Scientist: The target is a T6SS amidase immunity protein of the Tai4 family, from Pluralibacter gergoviae: MGAKIIHRYYIFMLMIVSLSAAAKVLPETSSFTQQQIFTHWVENRCIGKITADKALVSDANASAAAWLEVSSLPVEVFEKADAAIDKGLKEPLTGSTHYSYNVLKCTLIAQSRDIQHLYSQ

The starting nanobody, numbered sequentially, is: QVQLQESGGGLVQAGGSLRLSCAASGNTSGIKWMGWYRQAPGKEREFVAGIRGGRIEYADSVKGRFTISRDNAKNTVYLQMNSLKPEDTAVYYCAALDFAGFLFYWGQGTQVTVSS

A model of the two together, with the target as the first chain:
Amino acid sequence: MGAKIIHRYYIFMLMIVSLSAAAKVLPETSSFTQQQIFTHWVENRCIGKITADKALVSDANASAAAWLEVSSLPVEVFEKADAAIDKGLKEPLTGSTHYSYNVLKCTLIAQSRDIQHLYSQ
Amino acid sequence: QVQLQESGGGLVQAGGSLRLSCAASGNTSGIKWMGWYRQAPGKEREFVAGIRGGRIEYADSVKGRFTISRDNAKNTVYLQMNSLKPEDTAVYYCAALDFAGFLFYWGQGTQVTVSS
Repeated sequence: MGAKIIHRYYIFMLMIVSLSAAAKVLPETSSFTQQQIFTHWVENRCIGKITADKALVSDANASAAAWLEVSSLPVEVFEKADAAIDKGLKEPLTGSTHYSYNVLKCTLIAQSRDIQHLYSQ
Repeated sequence: QVQLQESGGGLVQAGGSLRLSCAASGNTSGIKWMGWYRQAPGKEREFVAGIRGGRIEYADSVKGRFTISRDNAKNTVYLQMNSLKPEDTAVYYCAALDFAGFLFYWGQGTQVTVSS
């Protein structure tokens, strides 16, 4: 009788421990490469420039600031990148007439040669 | 809102030294980067030096002659300028960067004149 009761307590205790160990966390910004950090700054900074929604502007700017916090690049590089984002946003996208695609445009700008050259200098 | 006040500019002979100071006041808690720019007459403003945390950057034209430092307790950045040359003659501007919104704050500028 005592051995069966102890066995049931072990099973219950193991199941409780297993459930509590399943937590998942997002990766930290500091775990990315410096090139990825720079690219993500460009993306978030660009998103903050393409919308009139104050909450999204604020969040995009705060998100860009978080990437800048973990960057080792000189601030001068980010100044040049900020100007290059503005230049890129003036360029038209070819193709669609149904959507503005400004979110896609920000991704393309961040991956562009002009932007990635600023990282490698 | 942040205000920047430069001091220490003036006239000096070539080969001489000057020390610039820039005190930040107002809501400085978000200021992570401070630096110096300069603008000579008829030229574009150019980067000189910047500091954030333990990271320091210099323009190539001033490496080995200029030293930037920061006193976090005083919210003050310094530029020690040694071996000054006539081409260093410019208005020197202190800058501070708020990372949120990538917003620069500027001082009024201080004149540095290096005579030959």

Colleague: All structures and outcomes here are computed predictions, untested by experiment.

Scientist: What do the nanobody mutations R55N and F102N do?

Colleague: They are predicted to weaken binding greatly, so the starting design remains our reference. In CDR3, Phe102 nestles against the target's Trp41, Arg45, Leu68, Phe78, Glu79 and Asp82, whereas Asn102 only skims the surface. Binder Gly101 also loses its backbone hydrogen bond to target Arg45. In CDR2, Arg55 had little contact to lose, so the missing ring is the likelier cause.

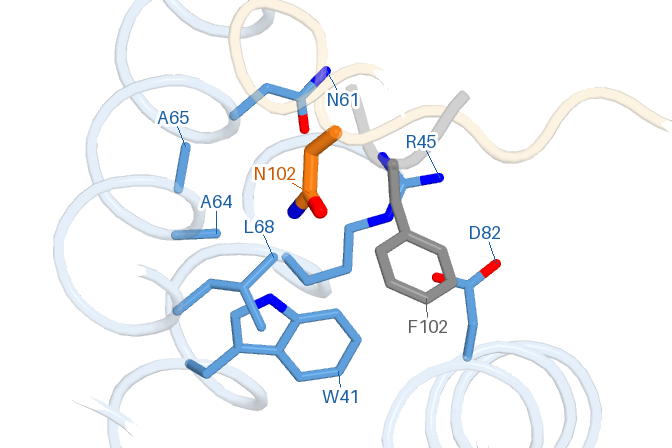
F102N, old side chain gray and new orange, with target residues including Trp41, Arg45 and Leu68 in blue. Here and below, any dashes link polar atoms that lie close in one sampled model; the text counts only contacts that most of the models share.

Scientist: And R52K, R55L, E57Y and A100V?

Colleague: That set comes out ahead in the prediction and becomes the reference. In CDR2, Glu57 touched only target Pro74, while Tyr57 lies along Ser72, Leu73 and Pro74 and hydrogen-bonds to Ser72's backbone. Lys52 keeps arginine's bonds to the target backbone at Leu68 and Ser71, trading Leu73 for Glu69. Leu55 and Val100 firm up faint contacts with target Ser72 and Asn61, respectively. A closer fit plausibly helps, though no single mutation can take the credit.

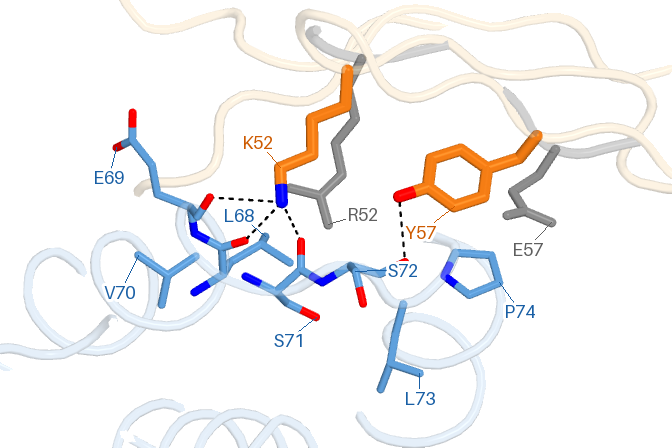
R52K and E57Y beside the target stretch from Leu68 to Pro74.

Scientist: What about L97F, G101E, F102M and F104N, all in CDR3?

Colleague: By the model, this variant is far less likely to bind. Phe97 gains contact with target Glu79 and Asn104 hydrogen-bonds to it, but position 104 leaves target Val75, and Met102 misses Leu68, Glu79 and Asp82. Glu101 lacks the backbone bond to target Arg45, and framework Tyr37 loses its bond to Glu79. The gains apparently cannot replace the original rings.

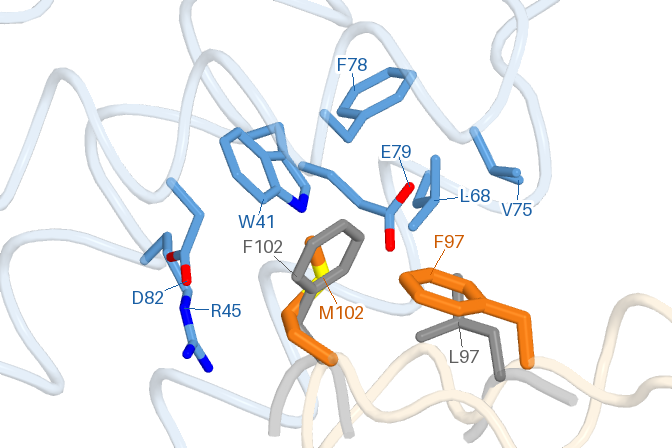
F102M and L97F near target Trp41, Val75, Phe78 and Glu79.

Scientist: How does Y57E with F104N fare?

Colleague: It falls far behind in the prediction, and the nanobody shifts position. Glu57 gives up tyrosine's hold on target Ser72 and Leu73 and sits near Glu76, where like charges probably repel. Asn104 leaves target Val75 and merely grazes Glu79.

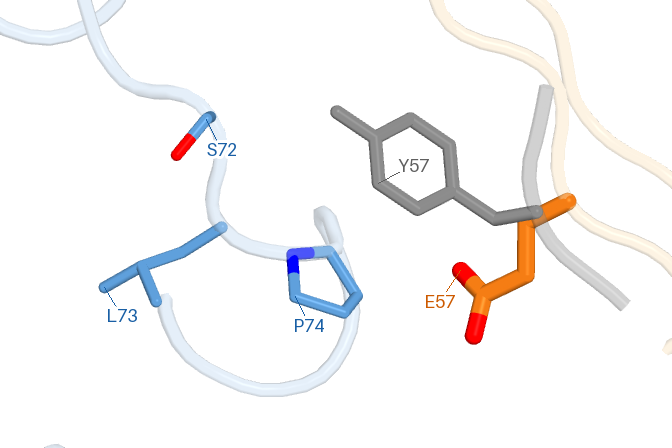
Y57E with target Ser72, Leu73 and Pro74.

Scientist: What happens with K52R and F99V?

Colleague: Binding is predicted to weaken. Arg52 bonds to the target backbone at Leu73 instead of Glu69, and the smaller Val99 reaches Ala65 and Leu68 but not Glu69. The salt bridge from Lys32, in CDR1, to target Glu69 also disappears, so a looser hold around that glutamate may be responsible.

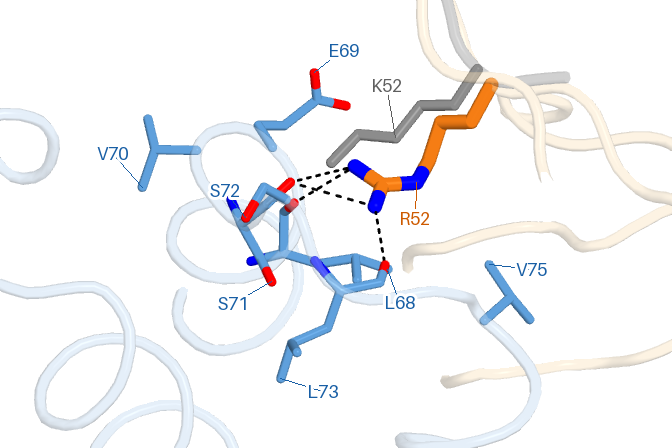
K52R with target residues including Leu68, Glu69, Ser71 and Leu73.

Scientist: And a trial of F99Y with F104R?

Colleague: The model makes it much less likely to bind. Tyr99 keeps phenylalanine's contacts. Arg104 forms a salt bridge with target Glu79 but leaves Val75, and binder Lys32 loses its bridge to Glu69. A new charge pair seems insufficient to offset those losses.

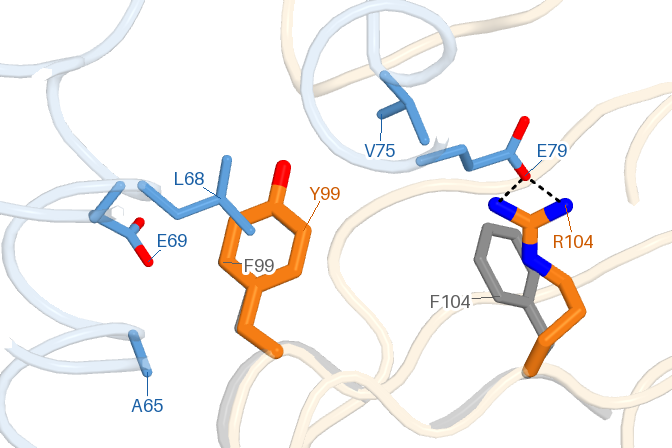
F99Y and F104R with target Ala65, Leu68, Glu69, Val75 and Glu79.

Scientist: What if F99Y comes with F102H?

Colleague: That pair comes out far behind in the prediction. The nanobody has no reliable placement, so the new contacts are unknown. Histidine, smaller and more polar than phenylalanine, may be a poor partner for the target's Trp41, Leu68 and Phe78.

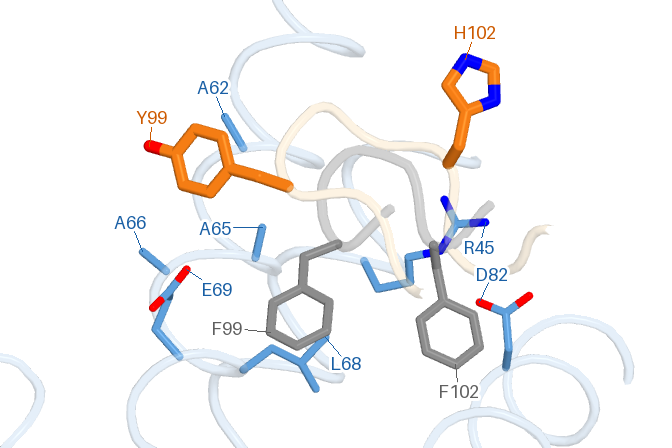
F102H and F99Y with target residues including Arg45, Ala65, Leu68 and Glu69.

Scientist: What about G30N and I56T?

Colleague: They are predicted to strengthen binding, and both join the reference. Neither position 30 in CDR1 nor 56 in CDR2 touches the target consistently, before or after, so the contacts do not explain the gain.

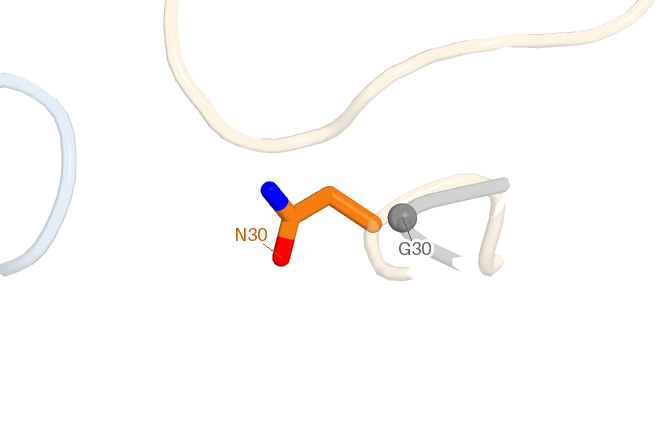
G30N, with no target residue near enough to draw.

Scientist: How do L55I, Y57F, F102V and F104S do?

Colleague: Binding becomes far less likely, by the model, with no dependable bound arrangement. The mutations remove the rings at 102 and 104, which covered target residues including Trp41, Phe78 and Val75, along with Tyr57's hydroxyl. Lost hydrophobic bulk is a reasonable suspect, but the effects cannot be separated.

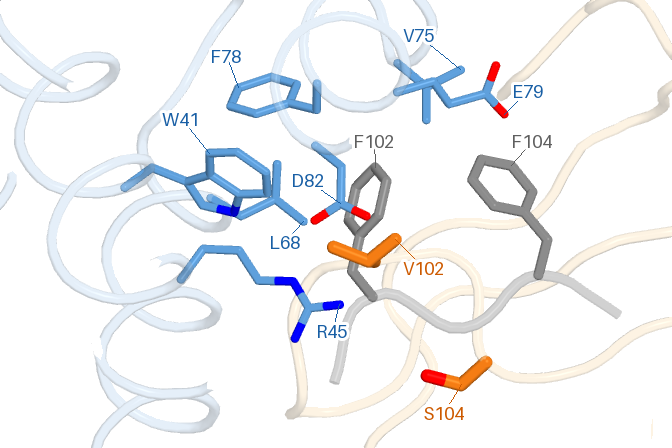
F102V and F104S with target Trp41, Leu68, Val75, Phe78 and Glu79.

Scientist: And W33Y with F102K?

Colleague: Predicted binding weakens sharply, and the complex is too uncertain to read. In the reference, Trp33 of CDR1 rests on target Val75. Tyrosine shrinks that ring, while Lys102 would bring a charge to a partly hydrophobic patch beside target Arg45, probably a poor match despite the nearby acids.

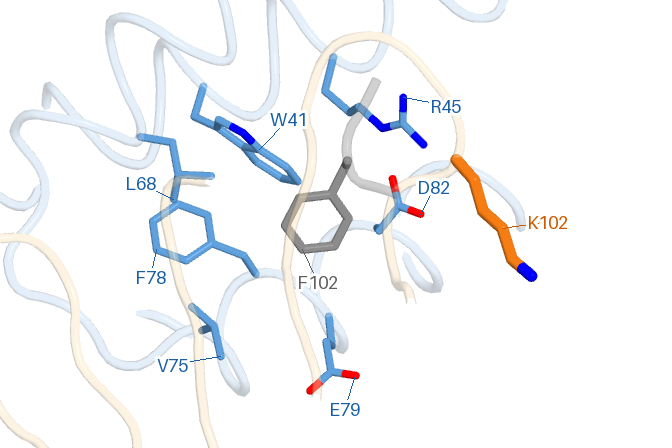
F102K laid onto the reference's pose, with target Trp41, Arg45, Phe78 and Asp82.

Scientist: What do G101L and L103R do?

Colleague: By the model, this variant is more likely to bind, and it becomes the reference. Leu101 only brushes target Arg45, giving up glycine's backbone bond, and position 103 makes no lasting contact as either residue. The contacts leave the gain unexplained, though that bond appears dispensable.

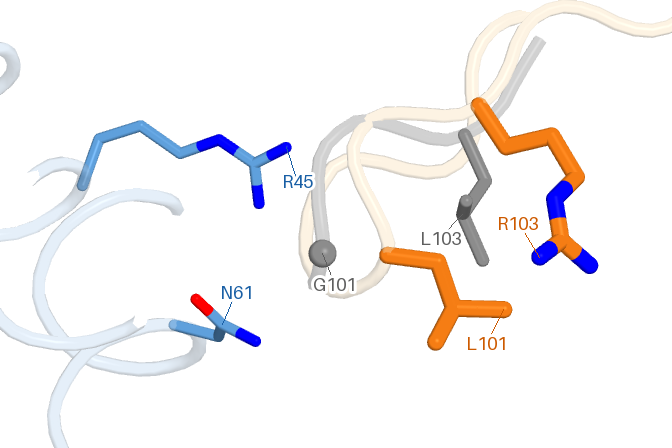
G101L and L103R with target Arg45 and Asn61.

Scientist: What about W33L and V100T?

Colleague: They land far behind in the prediction. Leu33 no longer reaches target Val75, and binder Leu97 loses it too. Thr100 keeps valine's contact with target Asn61 but not Ala62. Uncovering the hydrophobic Val75 may be the larger cost.

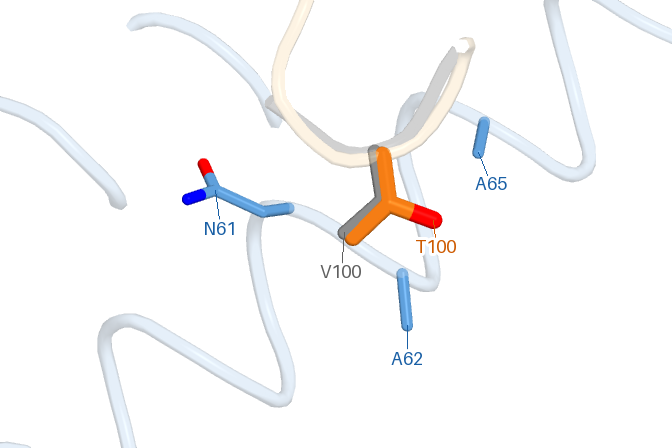
V100T with target Asn61, Ala62 and Ala65.

Scientist: And K52R, V100A, L101G and F102K?

Colleague: These are predicted to weaken binding greatly, and no trustworthy placement emerges. The first three restore starting residues, while lysine again displaces the ring facing target Trp41 and Phe78. That fits the other results at 102, although the reversions may contribute.

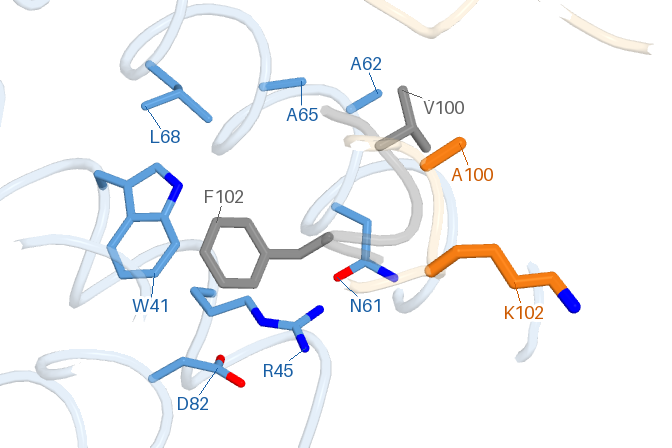
F102K and V100A laid onto the reference's pose, with target Trp41, Arg45, Asn61 and Ala62.

Scientist: How does L55T with F104H compare?

Colleague: It comes out behind in the prediction. Thr55 loses leucine's contact with target Ser72. His104 still lies against target Glu79 and adds a hydrogen bond, but leaves Val75. Again, a polar bond seems not to repay lost nonpolar contact.

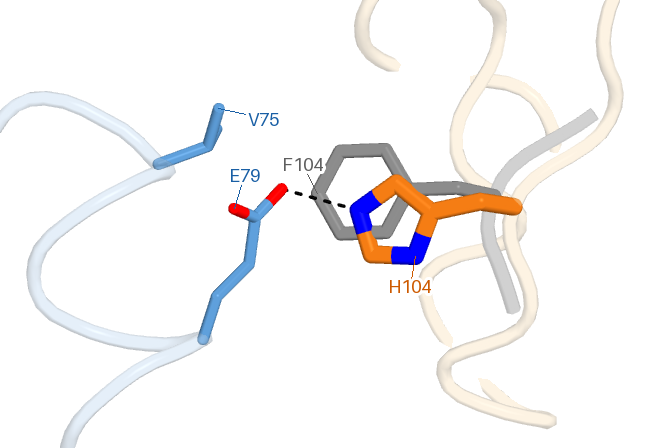
F104H with target Val75 and Glu79.

Scientist: What happens with W33Y and F102G?

Colleague: The nanobody is far less likely to bind, according to the model, which cannot place it with confidence. Glycine offers no side chain to cover target Trp41, Leu68 and Phe78. Since W33Y again accompanies a change at 102, its own effect is unknown.

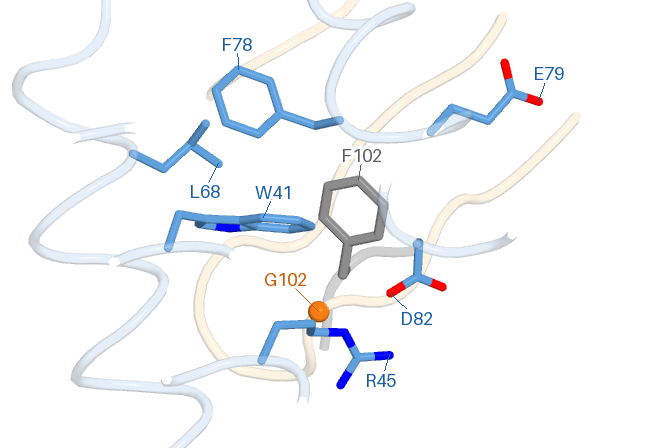
F102G with target Trp41, Arg45, Leu68, Phe78, Glu79 and Asp82.

Scientist: And K52Y, L55Q, Y57S and L97M?

Colleague: Predicted binding is much weaker. Tyr52 bonds to the target backbone at Glu69 instead of Leu68 and Ser71, Gln55 leaves Ser72 and only grazes Ser71, and Ser57 loses tyrosine's contacts. Met97 still meets target Val75, but binder Lys32 loses its salt bridge. The loosened grip of CDR2 on the target loop probably matters most.

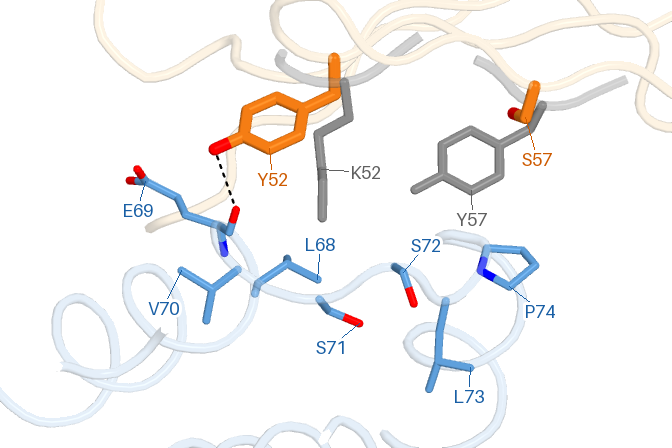
K52Y and Y57S beside the target stretch from Leu68 to Pro74.

Scientist: Which design is best overall?

Colleague: The one carrying G30N, R52K, R55L, I56T, E57Y, A100V, G101L and L103R. It comes out far ahead of the start in the prediction, with a confidently modelled interface: QVQLQESGGGLVQAGGSLRLSCAASGNTSNIKWMGWYRQAPGKEREFVAGIKGGLTYYADSVKGRFTISRDNAKNTVYLQMNSLKPEDTAVYYCAALDFVLFRFYWGQGTQVTVSS

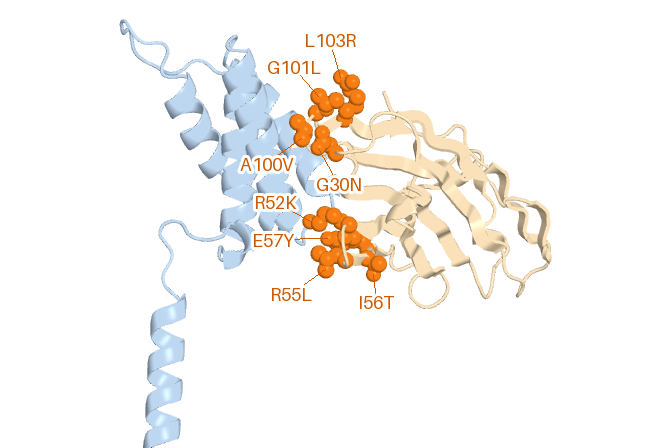
The final complex, target pale blue and binder pale orange, with side chains that differ from the start as orange spheres.

Scientist: So what does this target want from a binder?

Colleague: The predictions favor large nonpolar side chains against its helices. Binder Phe102 covers the patch around target Trp41, Leu68 and Phe78, while Trp33, Leu97 and Phe104 surround target Val75. Phe99 and Val100 extend that cover toward target Ala65 and Asn61.

Along the target's Ser71 to Pro74 loop, they favor Lys52 for backbone hydrogen bonds, together with a hydrophobic Leu55 and an aromatic, hydrogen-bonding Tyr57. Binder Lys32 supplies a positive partner for target Glu69, and framework Tyr37 and Phe47 meet target Glu76.

They argue against shrinking binder positions 33, 57 or 99, placing an acid at 57, or trading rings for polar bonds. Every variant replacing Phe102 or Phe104 falls behind in the prediction, though always alongside other mutations.